Shaping a minibinder against flagellar FliJ

A methionine sits midway along a helical face of the bacterial flagellar protein FliJ, its flexible, oily side chain flanked by acidic residues. That face is the target for a 94-residue helical minibinder.

Target sequence: MLEKDNGFGKELDLKLEHLQMKKKAEKDLVLGIQMEKESKKLLEILEDKLDIAMNRVEELNYNQTKRQFNLILKKSSDKELLDKANLVFAQIDQLYREIIEKKDQEKKQQDVVRYIVYFQNRLKK

Starting binder: MSAEEVERELDELEREVEDEDEGDDEVGRALKALIKKLFKENRELRKIIRKIKSPERRARMMRLARRKFRRALRRFRRVRRRQGLVRRLRRLLR

The predicted pose of the binder on its target:
């Protein structure tokens, strides 16, 4: 009888301890899910900011390349220089195709068309 | 792979990028500003991820952050290659 009563008290203590551990585990799980969701949102925001900044840097690089290429066309009758310029132009065209492959939205498509028209107009001059 | 091991890899990647030449032209300055911002934002993100108590969730989120950071670095290095082309073109006009 005393061992049954003592055993009952131990069983209650173990049950209470188990409940507390379960409650803590559930709270930790909910907090972990929340923090994971917040971290994913921040990652998306950072990725969007980076895409915008990188698109601007890529545009700057492309415009700078076009300006230098136009200067070569205006200044040179030197066949060797024109051959080198054509090689650089081919590399620029390859990089431009890489930009096209990455764009998957209608706005990006319109930007690509503007670059093509602008670049072609620069070559005619 | 633990979150701490992933963070050590990220630190190594940051050092590699810091040693790379960005140049002194307008594009080079823009790349310098961009990479400083990327490092700052990534470090702020890592602070938040460290607060996740579950080692498994923390490691998973740190690996996701590493994947995104590596993607950003690939774009960064692509633009730097294009900058190299601009430098070659500029030398032709010298």

All structures and effects here come from computational prediction, with nothing measured. Each design is built on the reference, the best binder so far, and its substitutions are kept only if it becomes the new reference. Substituted residues always belong to the binder, and the partners they touch belong to FliJ.

1. Problem: Ala65 grazes FliJ's Leu43, while Arg82 pairs with Glu58 and touches Leu95 and Ile99. What do Ala65Leu and Arg82Glu do? Solution: Predicted affinity increases greatly, making this the reference. Leu65 rests against Leu43, and Glu82 hydrogen-bonds to Asn61 and touches Ile92. Fuller packing, the new polar partner or both may help.

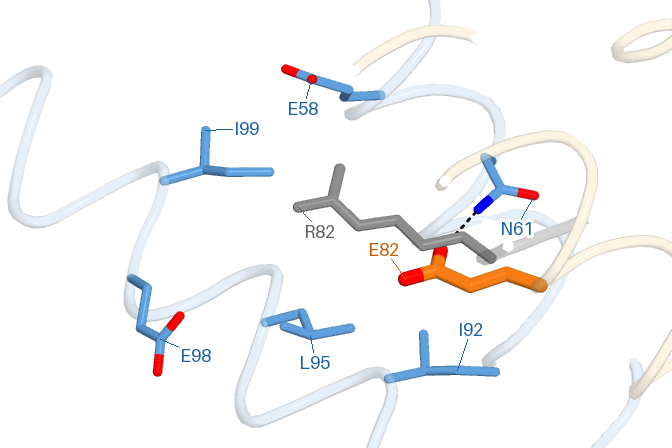
Arg82Glu near target Glu58, Asn61 and Ile92, with the old side chain gray, the new one orange and target residues blue. Dashes in these pictures mark polar contacts in a single prediction; the description keeps to bonds found in a majority of the models.

2. Problem: Glu22 and Ala72 lack steady contacts, while Arg75 forms salt bridges with FliJ's Asp51 and Glu58 and touches Met54 and Asn55. What follows from Glu22Phe, Ala72Tyr and Arg75Gln? Solution: The design is a poorer predicted binder. Tyr72 reaches Glu47, Leu50 and Asp51, Gln75 keeps only Met54, and Phe22 finds no partner. These mixed changes leave the cause unclear.

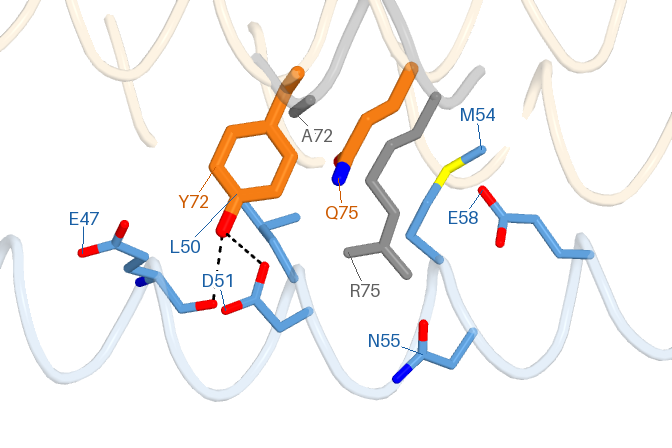
Arg75Gln and Ala72Tyr with target Glu47, Asp51, Met54 and Glu58.

3. Problem: Ala3, Asp19 and Ala72 have no lasting contact with FliJ. How do Ala3Val, Asp19Ser and Ala72Tyr fare? Solution: The design comes out ahead in the prediction and becomes the reference. Tyr72 lies against Leu50 and Asp51 and hydrogen-bonds to the Glu47 backbone. As the only one of the three touching FliJ, it is the likeliest contributor, though it is not tested alone.

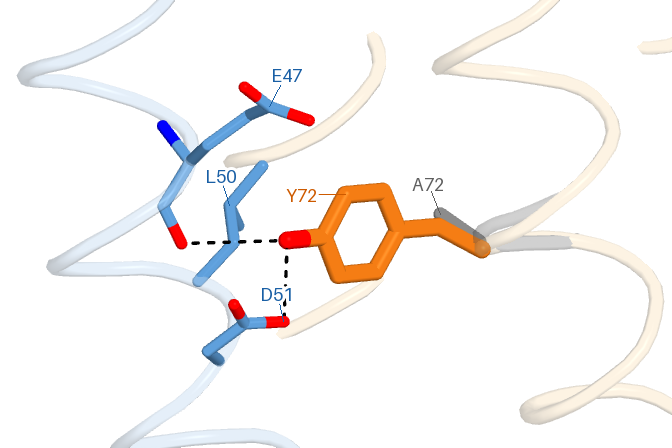
Ala72Tyr with target Glu47, Leu50 and Asp51.

4. Problem: Ile48 brushes FliJ's Met35, Ser39 and Leu42, and Leu89 sits against Ala85 and Val88. What about Ile48Leu with Leu89Gln? Solution: Predicted affinity decreases sharply. Leu48 keeps the same light contacts, but Gln89 moves to Ile72. A polar amide probably suits the small hydrophobic patch less well than leucine.

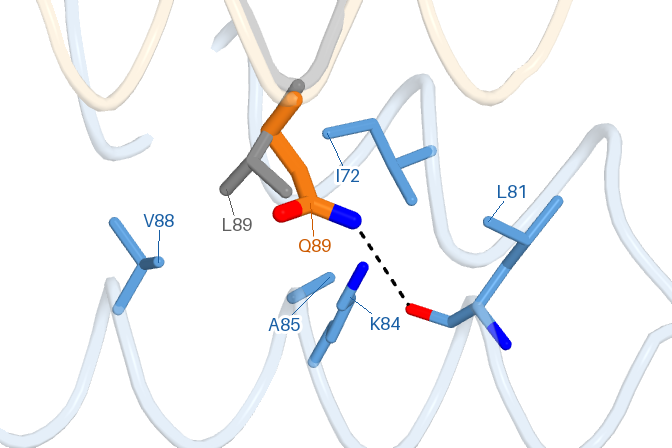
Leu89Gln with target Ile72, Ala85 and Val88.

5. Problem: Asp25, Glu82 and Arg90 hydrogen-bond to FliJ's Gln64, Asn61 and Gln68 respectively, and Glu41 touches Leu46. What happens with Asp25Phe, Glu41Phe, Glu82Val and Arg90Leu? Solution: The set is predicted to impair binding. Phe41 still meets Leu46, and Val82 adds Leu95 and Tyr96, but all three hydrogen bonds vanish. Oily side chains seem poor partners for these target amides.

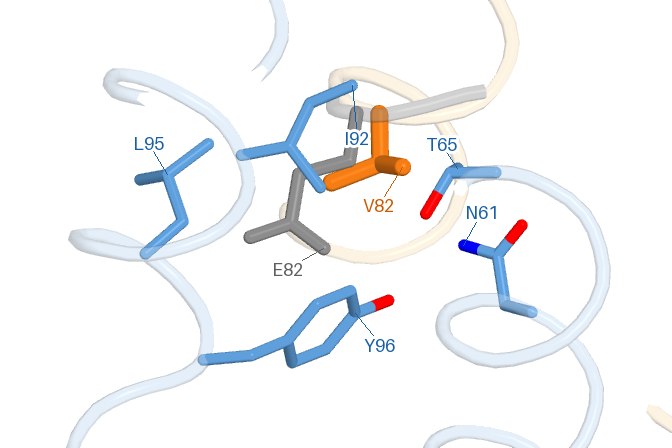
Glu82Val with target Asn61, Ile92, Leu95 and Tyr96.

6. Problem: Glu26 touches FliJ's Leu60, Leu38 grazes Leu50, and Arg57 and Arg71 pair with Glu36 and Glu47 respectively. What do Glu26Met, Leu38Tyr, Arg57Trp and Arg71His bring? Solution: This is a far poorer predicted binder, with no reliable placement on FliJ. Removing two positive partners of target glutamates is a plausible cause.

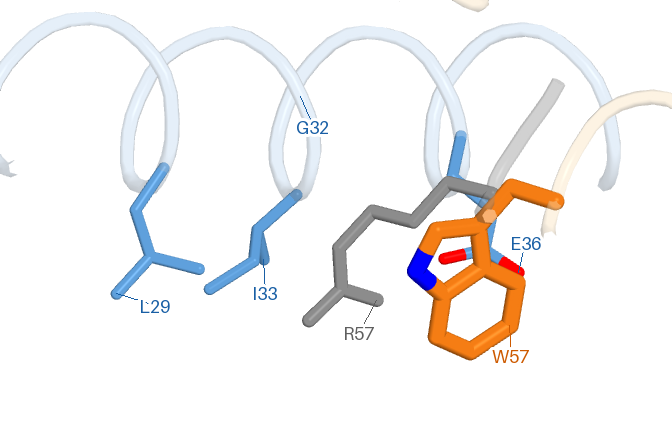
Arg57Trp overlaid on the reference pose, near target Gly32, Ile33 and Glu36.

7. Problem: Asp25 hydrogen-bonds to FliJ's Gln64, Leu64 touches Leu43, and Lys68 meets Leu43 and Glu47. How do Asp25Glu, Leu64Met and Lys68Arg compare? Solution: The design comes out behind in the prediction. Arg68 preserves the Glu47 salt bridge and Met64 adds Lys40, but Glu25 loses Gln64. The shorter aspartate may fit that loop position better.

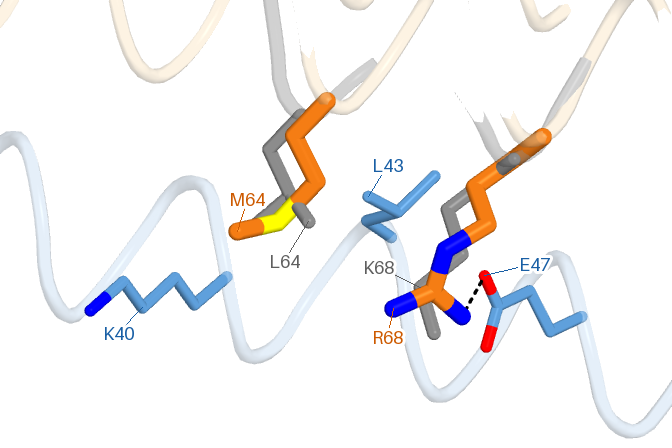
Lys68Arg and Leu64Met with target Lys40, Leu43 and Glu47.

8. Problem: Leu31 rests on FliJ's Val57, and Glu41 on Leu46. What is the effect of Leu31Phe and Glu41Asn? Solution: The modelled interface deteriorates. Asn41 retains Leu46, whereas Phe31 only skims Val57, suggesting that a flat ring fits there less snugly than branched leucine.

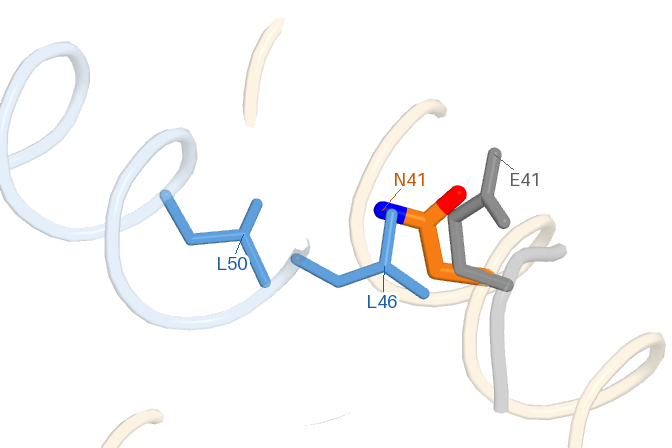
Glu41Asn with target Leu46 and Leu50.

9. Problem: Leu31 meets FliJ's Val57, Leu45 and, lightly, Leu65 touch Leu43, and Glu82 spans Asn61 and Ile92. What comes of Leu31Arg, Leu45Ala, Leu65Phe and Glu82Asp? Solution: Predicted affinity decreases steeply. Arg31, Ala45 and Phe65 make only glancing contacts, and Asp82 keeps Asn61 but loses Ile92. Thinner hydrophobic packing at several sites probably adds up.

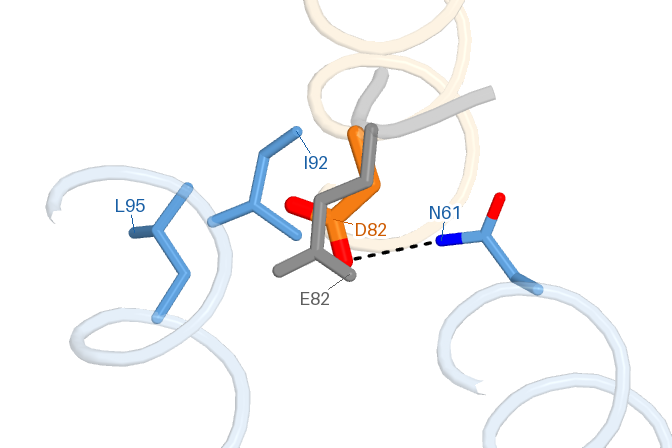
Glu82Asp with target Asn61, Ile92 and Leu95.

10. Problem: Leu38 brushes FliJ's Leu50, Glu41 touches Leu46, Arg75 pairs with Asp51 and Glu58, and Arg90 hydrogen-bonds to Gln68. Where do Leu38Arg, Glu41Asp, Arg75Glu and Arg90Tyr lead? Solution: The design falls far behind in the prediction, and its position on FliJ is uncertain. Glu75 may repel the two acids, while Arg38 would put a charge beside a leucine.

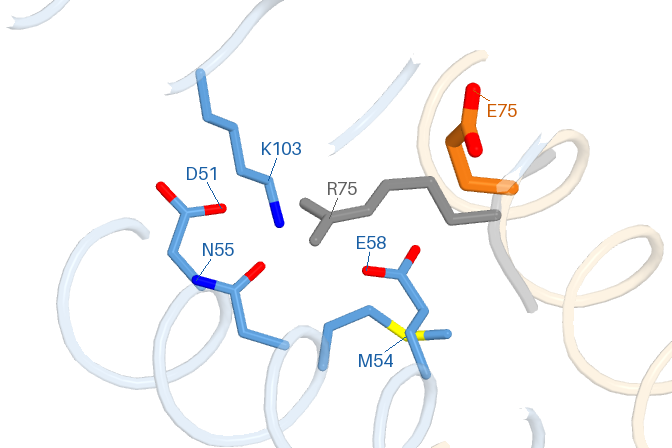
Arg75Glu overlaid on the reference pose, near target Asp51, Met54 and Glu58.

11. Problem: Glu26 contacts FliJ's Leu60, Lys51 contacts Met35, and Arg75 lies over Met54 between Asp51 and Glu58. What do Glu26Gln, Lys51Arg and Arg75Ile change? Solution: They are predicted to impair binding severely, and no dependable arrangement emerges. Branched, nonpolar isoleucine may suit the acidic surroundings badly, but there are no contacts to confirm it.

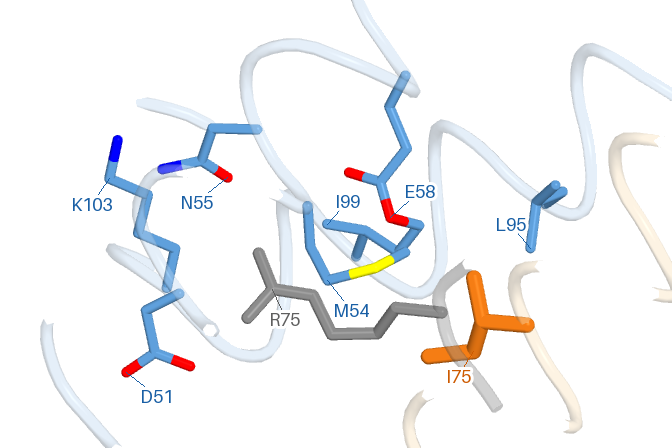
Arg75Ile with target Asp51, Met54 and Glu58.

12. Problem: Leu45 and Leu64 both touch FliJ's Leu43, and Ile52 meets Met35 and Glu36. How do Leu45Phe, Ile52Glu and Leu64Trp turn out? Solution: The modelled interface deteriorates greatly. Phe45 spreads across Leu42, Leu43 and Leu46, but Trp64 trades Leu43 for Lys40, Glu52 disengages, and binder Arg57 loses its Glu36 salt bridge. Added bulk and an acid near Glu36 may loosen this end.

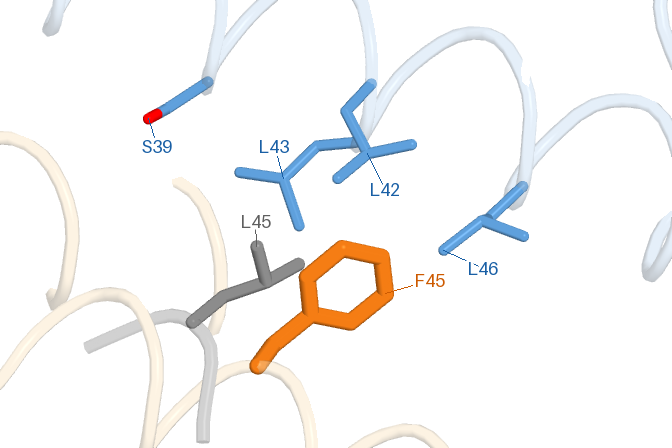
Leu45Phe with target Leu42, Leu43 and Leu46.

13. Problem: Ile52 leans on FliJ's Met35 and Glu36, while Tyr72 touches Leu50 and Asp51 and bonds to the Glu47 backbone. What about Ile52Val and Tyr72His? Solution: The result is a much poorer predicted binder. Val52 makes only faint contact, and His72 keeps the packing without the hydrogen bond. Both replacements may be too short.

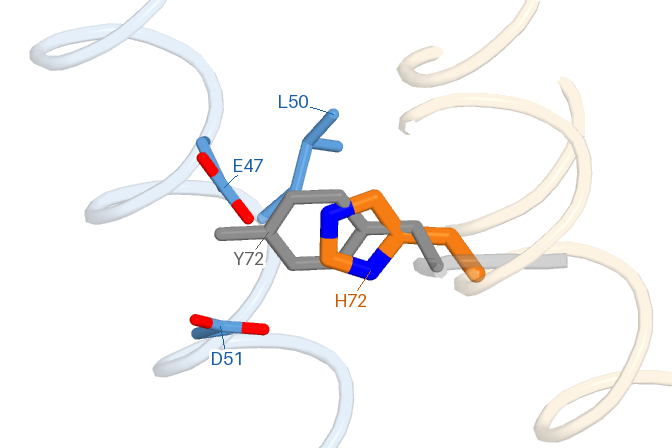
Tyr72His with target Glu47, Leu50 and Asp51.

14. Problem: Val27 sits among FliJ's Leu60, Asn61 and Gln64, and Leu45 rests on Leu43. What follows from Val27Ile and Leu45Arg? Solution: Predicted affinity decreases. Ile27 keeps the same partners and Arg45 adds Leu46 and Glu47, but binder Lys51 and Ile52 lose Met35. Fitting a long, charged residue among leucines may disturb nearby packing.

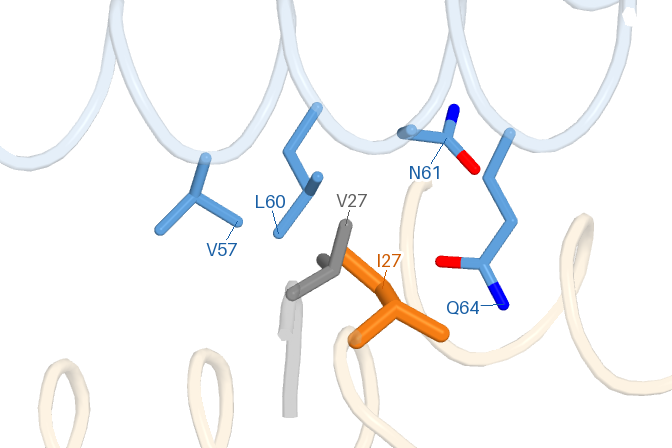
Val27Ile with target Leu60, Asn61 and Gln64.

15. Problem: Leu45 touches FliJ's Leu43, Arg57 pairs with Glu36, Arg78 pairs with Glu58, and Leu93 meets Ile72 and Leu81. How do Leu45Phe, Arg57Leu, Arg78Lys and Leu93Ala fare? Solution: The design comes out behind in the prediction. Phe45 adds Leu46, but both salt bridges disappear and Ala93 misses Leu81. Those losses probably outweigh the gain.

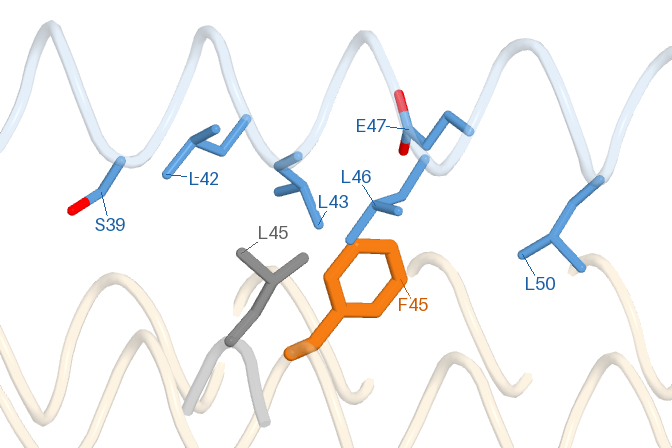
Leu45Phe with target Leu43 and Leu46 and their neighbours.

16. Problem: Lys37 and Asn42 lack steady partners, Leu38 grazes FliJ's Leu50, and Arg75 engages Asp51, Met54, Asn55 and Glu58 near Lys103. What happens with Lys37Gly, Leu38Val, Asn42Val and Arg75Gln? Solution: Together they are predicted to improve binding, giving a new reference. Val38 settles against Leu50, while Gln75 keeps Met54 and sheds both the salt bridges and the like-charge approach to Lys103. Closer packing and less repulsion may compensate, but Arg75Gln also appears in design 2 and cannot claim the credit alone.

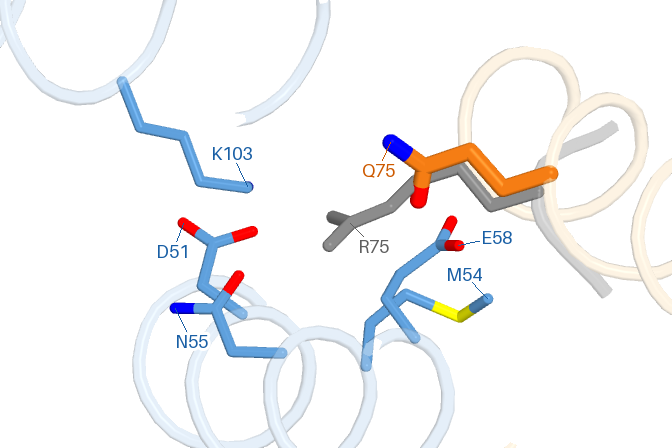
Arg75Gln with target Asp51, Met54, Glu58 and Lys103.

17. Problem: Arg57 touches FliJ's Gly32 and Ile33 and pairs with Glu36, while Glu82 meets Asn61 and Ile92. What do Arg57Asn and Glu82Tyr do? Solution: Predicted affinity decreases sharply, leaving no trustworthy model of the complex. Asparagine cannot form the salt bridge, and tyrosine may crowd Asn61.

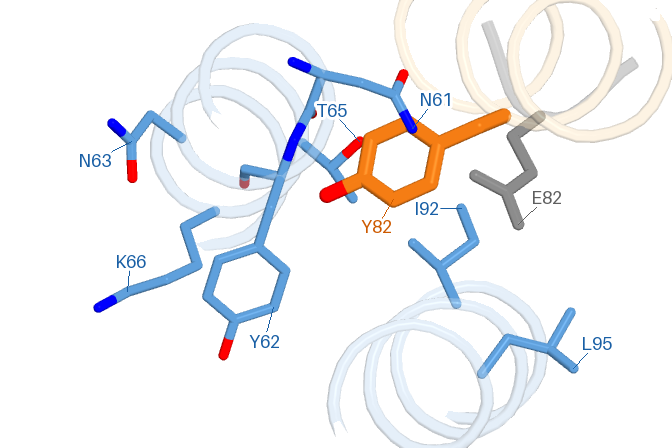
Glu82Tyr overlaid on the reference pose, near target Asn61, Thr65 and Ile92.

18. Problem: Glu82 hydrogen-bonds to FliJ's Asn61, and Gln83 to Asn61, Gln64 and Thr65. What comes of Glu82Leu and Gln83Asn? Solution: The modelled interface deteriorates greatly, and the binder shifts. Leu82 lies against Ile92, Leu95 and Ile99, while Asn83 reaches only Asn61. The lost polar network probably helps hold the helices in register.

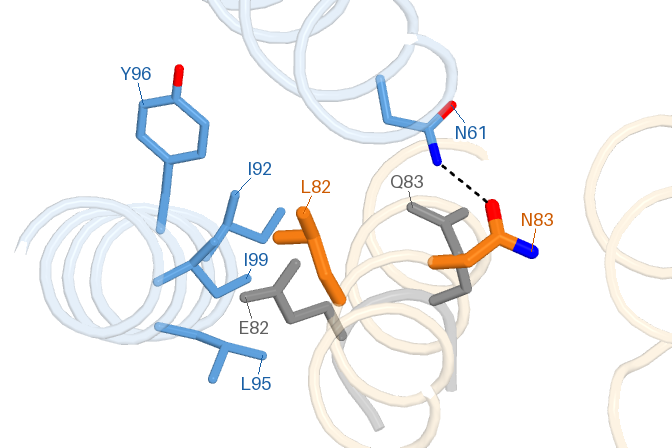
Glu82Leu and Gln83Asn near target Asn61, Ile92 and Leu95, with the old binder overlaid on the new pose.

19. Problem: Arg60 pairs with FliJ's Glu36, while Glu82 and Gln83 share Asn61. Where do Arg60Ala, Glu82Arg and Gln83Phe lead? Solution: This is a far poorer predicted binder that cannot be placed with confidence. Alanine offers no charge and phenylalanine no side-chain hydrogen bonds, so two separate anchors may weaken together.

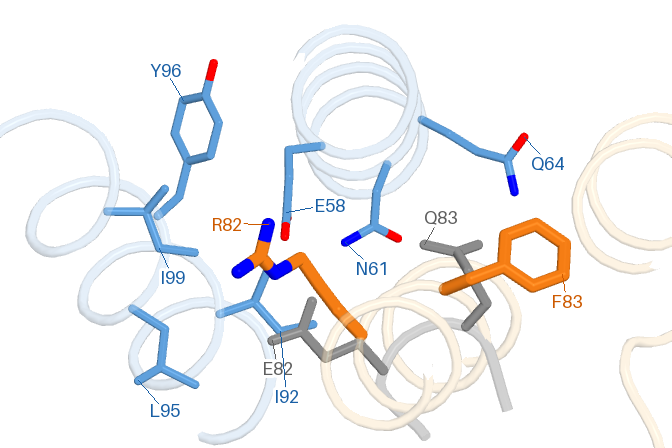
Glu82Arg and Gln83Phe overlaid on the reference pose, near target Asn61, Gln64 and Ile92.

Design 16 is the best overall and a far better predicted binder than the start. It carries Ala3Val, Asp19Ser, Lys37Gly, Leu38Val, Asn42Val, Ala65Leu, Ala72Tyr, Arg75Gln and Arg82Glu.

Final binder: MSVEEVERELDELEREVESEDEGDDEVGRALKALIKGVFKEVRELRKIIRKIKSPERRARMMRLLRRKFRRYLRQFRRVRREQGLVRRLRRLLR

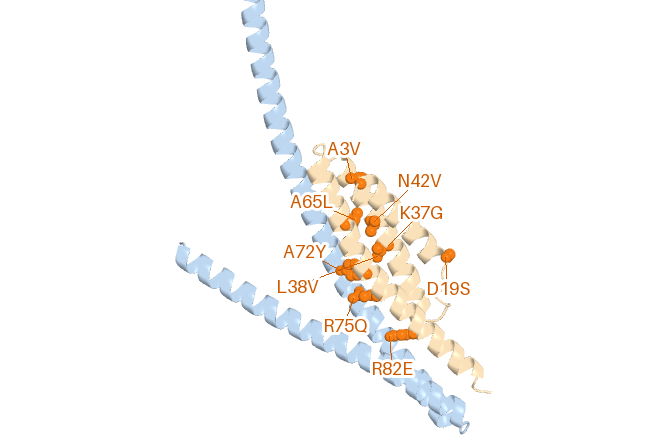
The final complex, with FliJ pale blue, the binder pale orange and side chains that differ from the start as orange spheres.

What does FliJ want from a binder? Every design changes several residues, so single-position preferences remain inferences. Along the target's hydrophobic stripe, the predictions favor moderately sized aliphatic side chains: binder Ile52 on Met35, Leu45 and Leu64 on Leu43, Val38 on Leu50, Leu31 on Val57, and Leu89 on Ala85 and Val88.

They also favor well-matched polar partners. Binder Arg57 and Arg60 pair with target Glu36, Lys68 and Arg71 with Glu47, and Arg78 with Glu58. Binder Tyr72 combines packing with a backbone hydrogen bond, while Asp25, Glu82 and Gln83 engage the target patch of Asn61, Gln64 and Thr65. Over target Met54, binder position 75 accepts arginine or glutamine, whereas designs with glutamate or isoleucine there fall far behind.

The predictions disfavor putting charges or large rings in place of the aliphatic residues, shortening side chains that just reach their partners, and trading hydrogen bonds around target Asn61 for extra hydrophobic contact.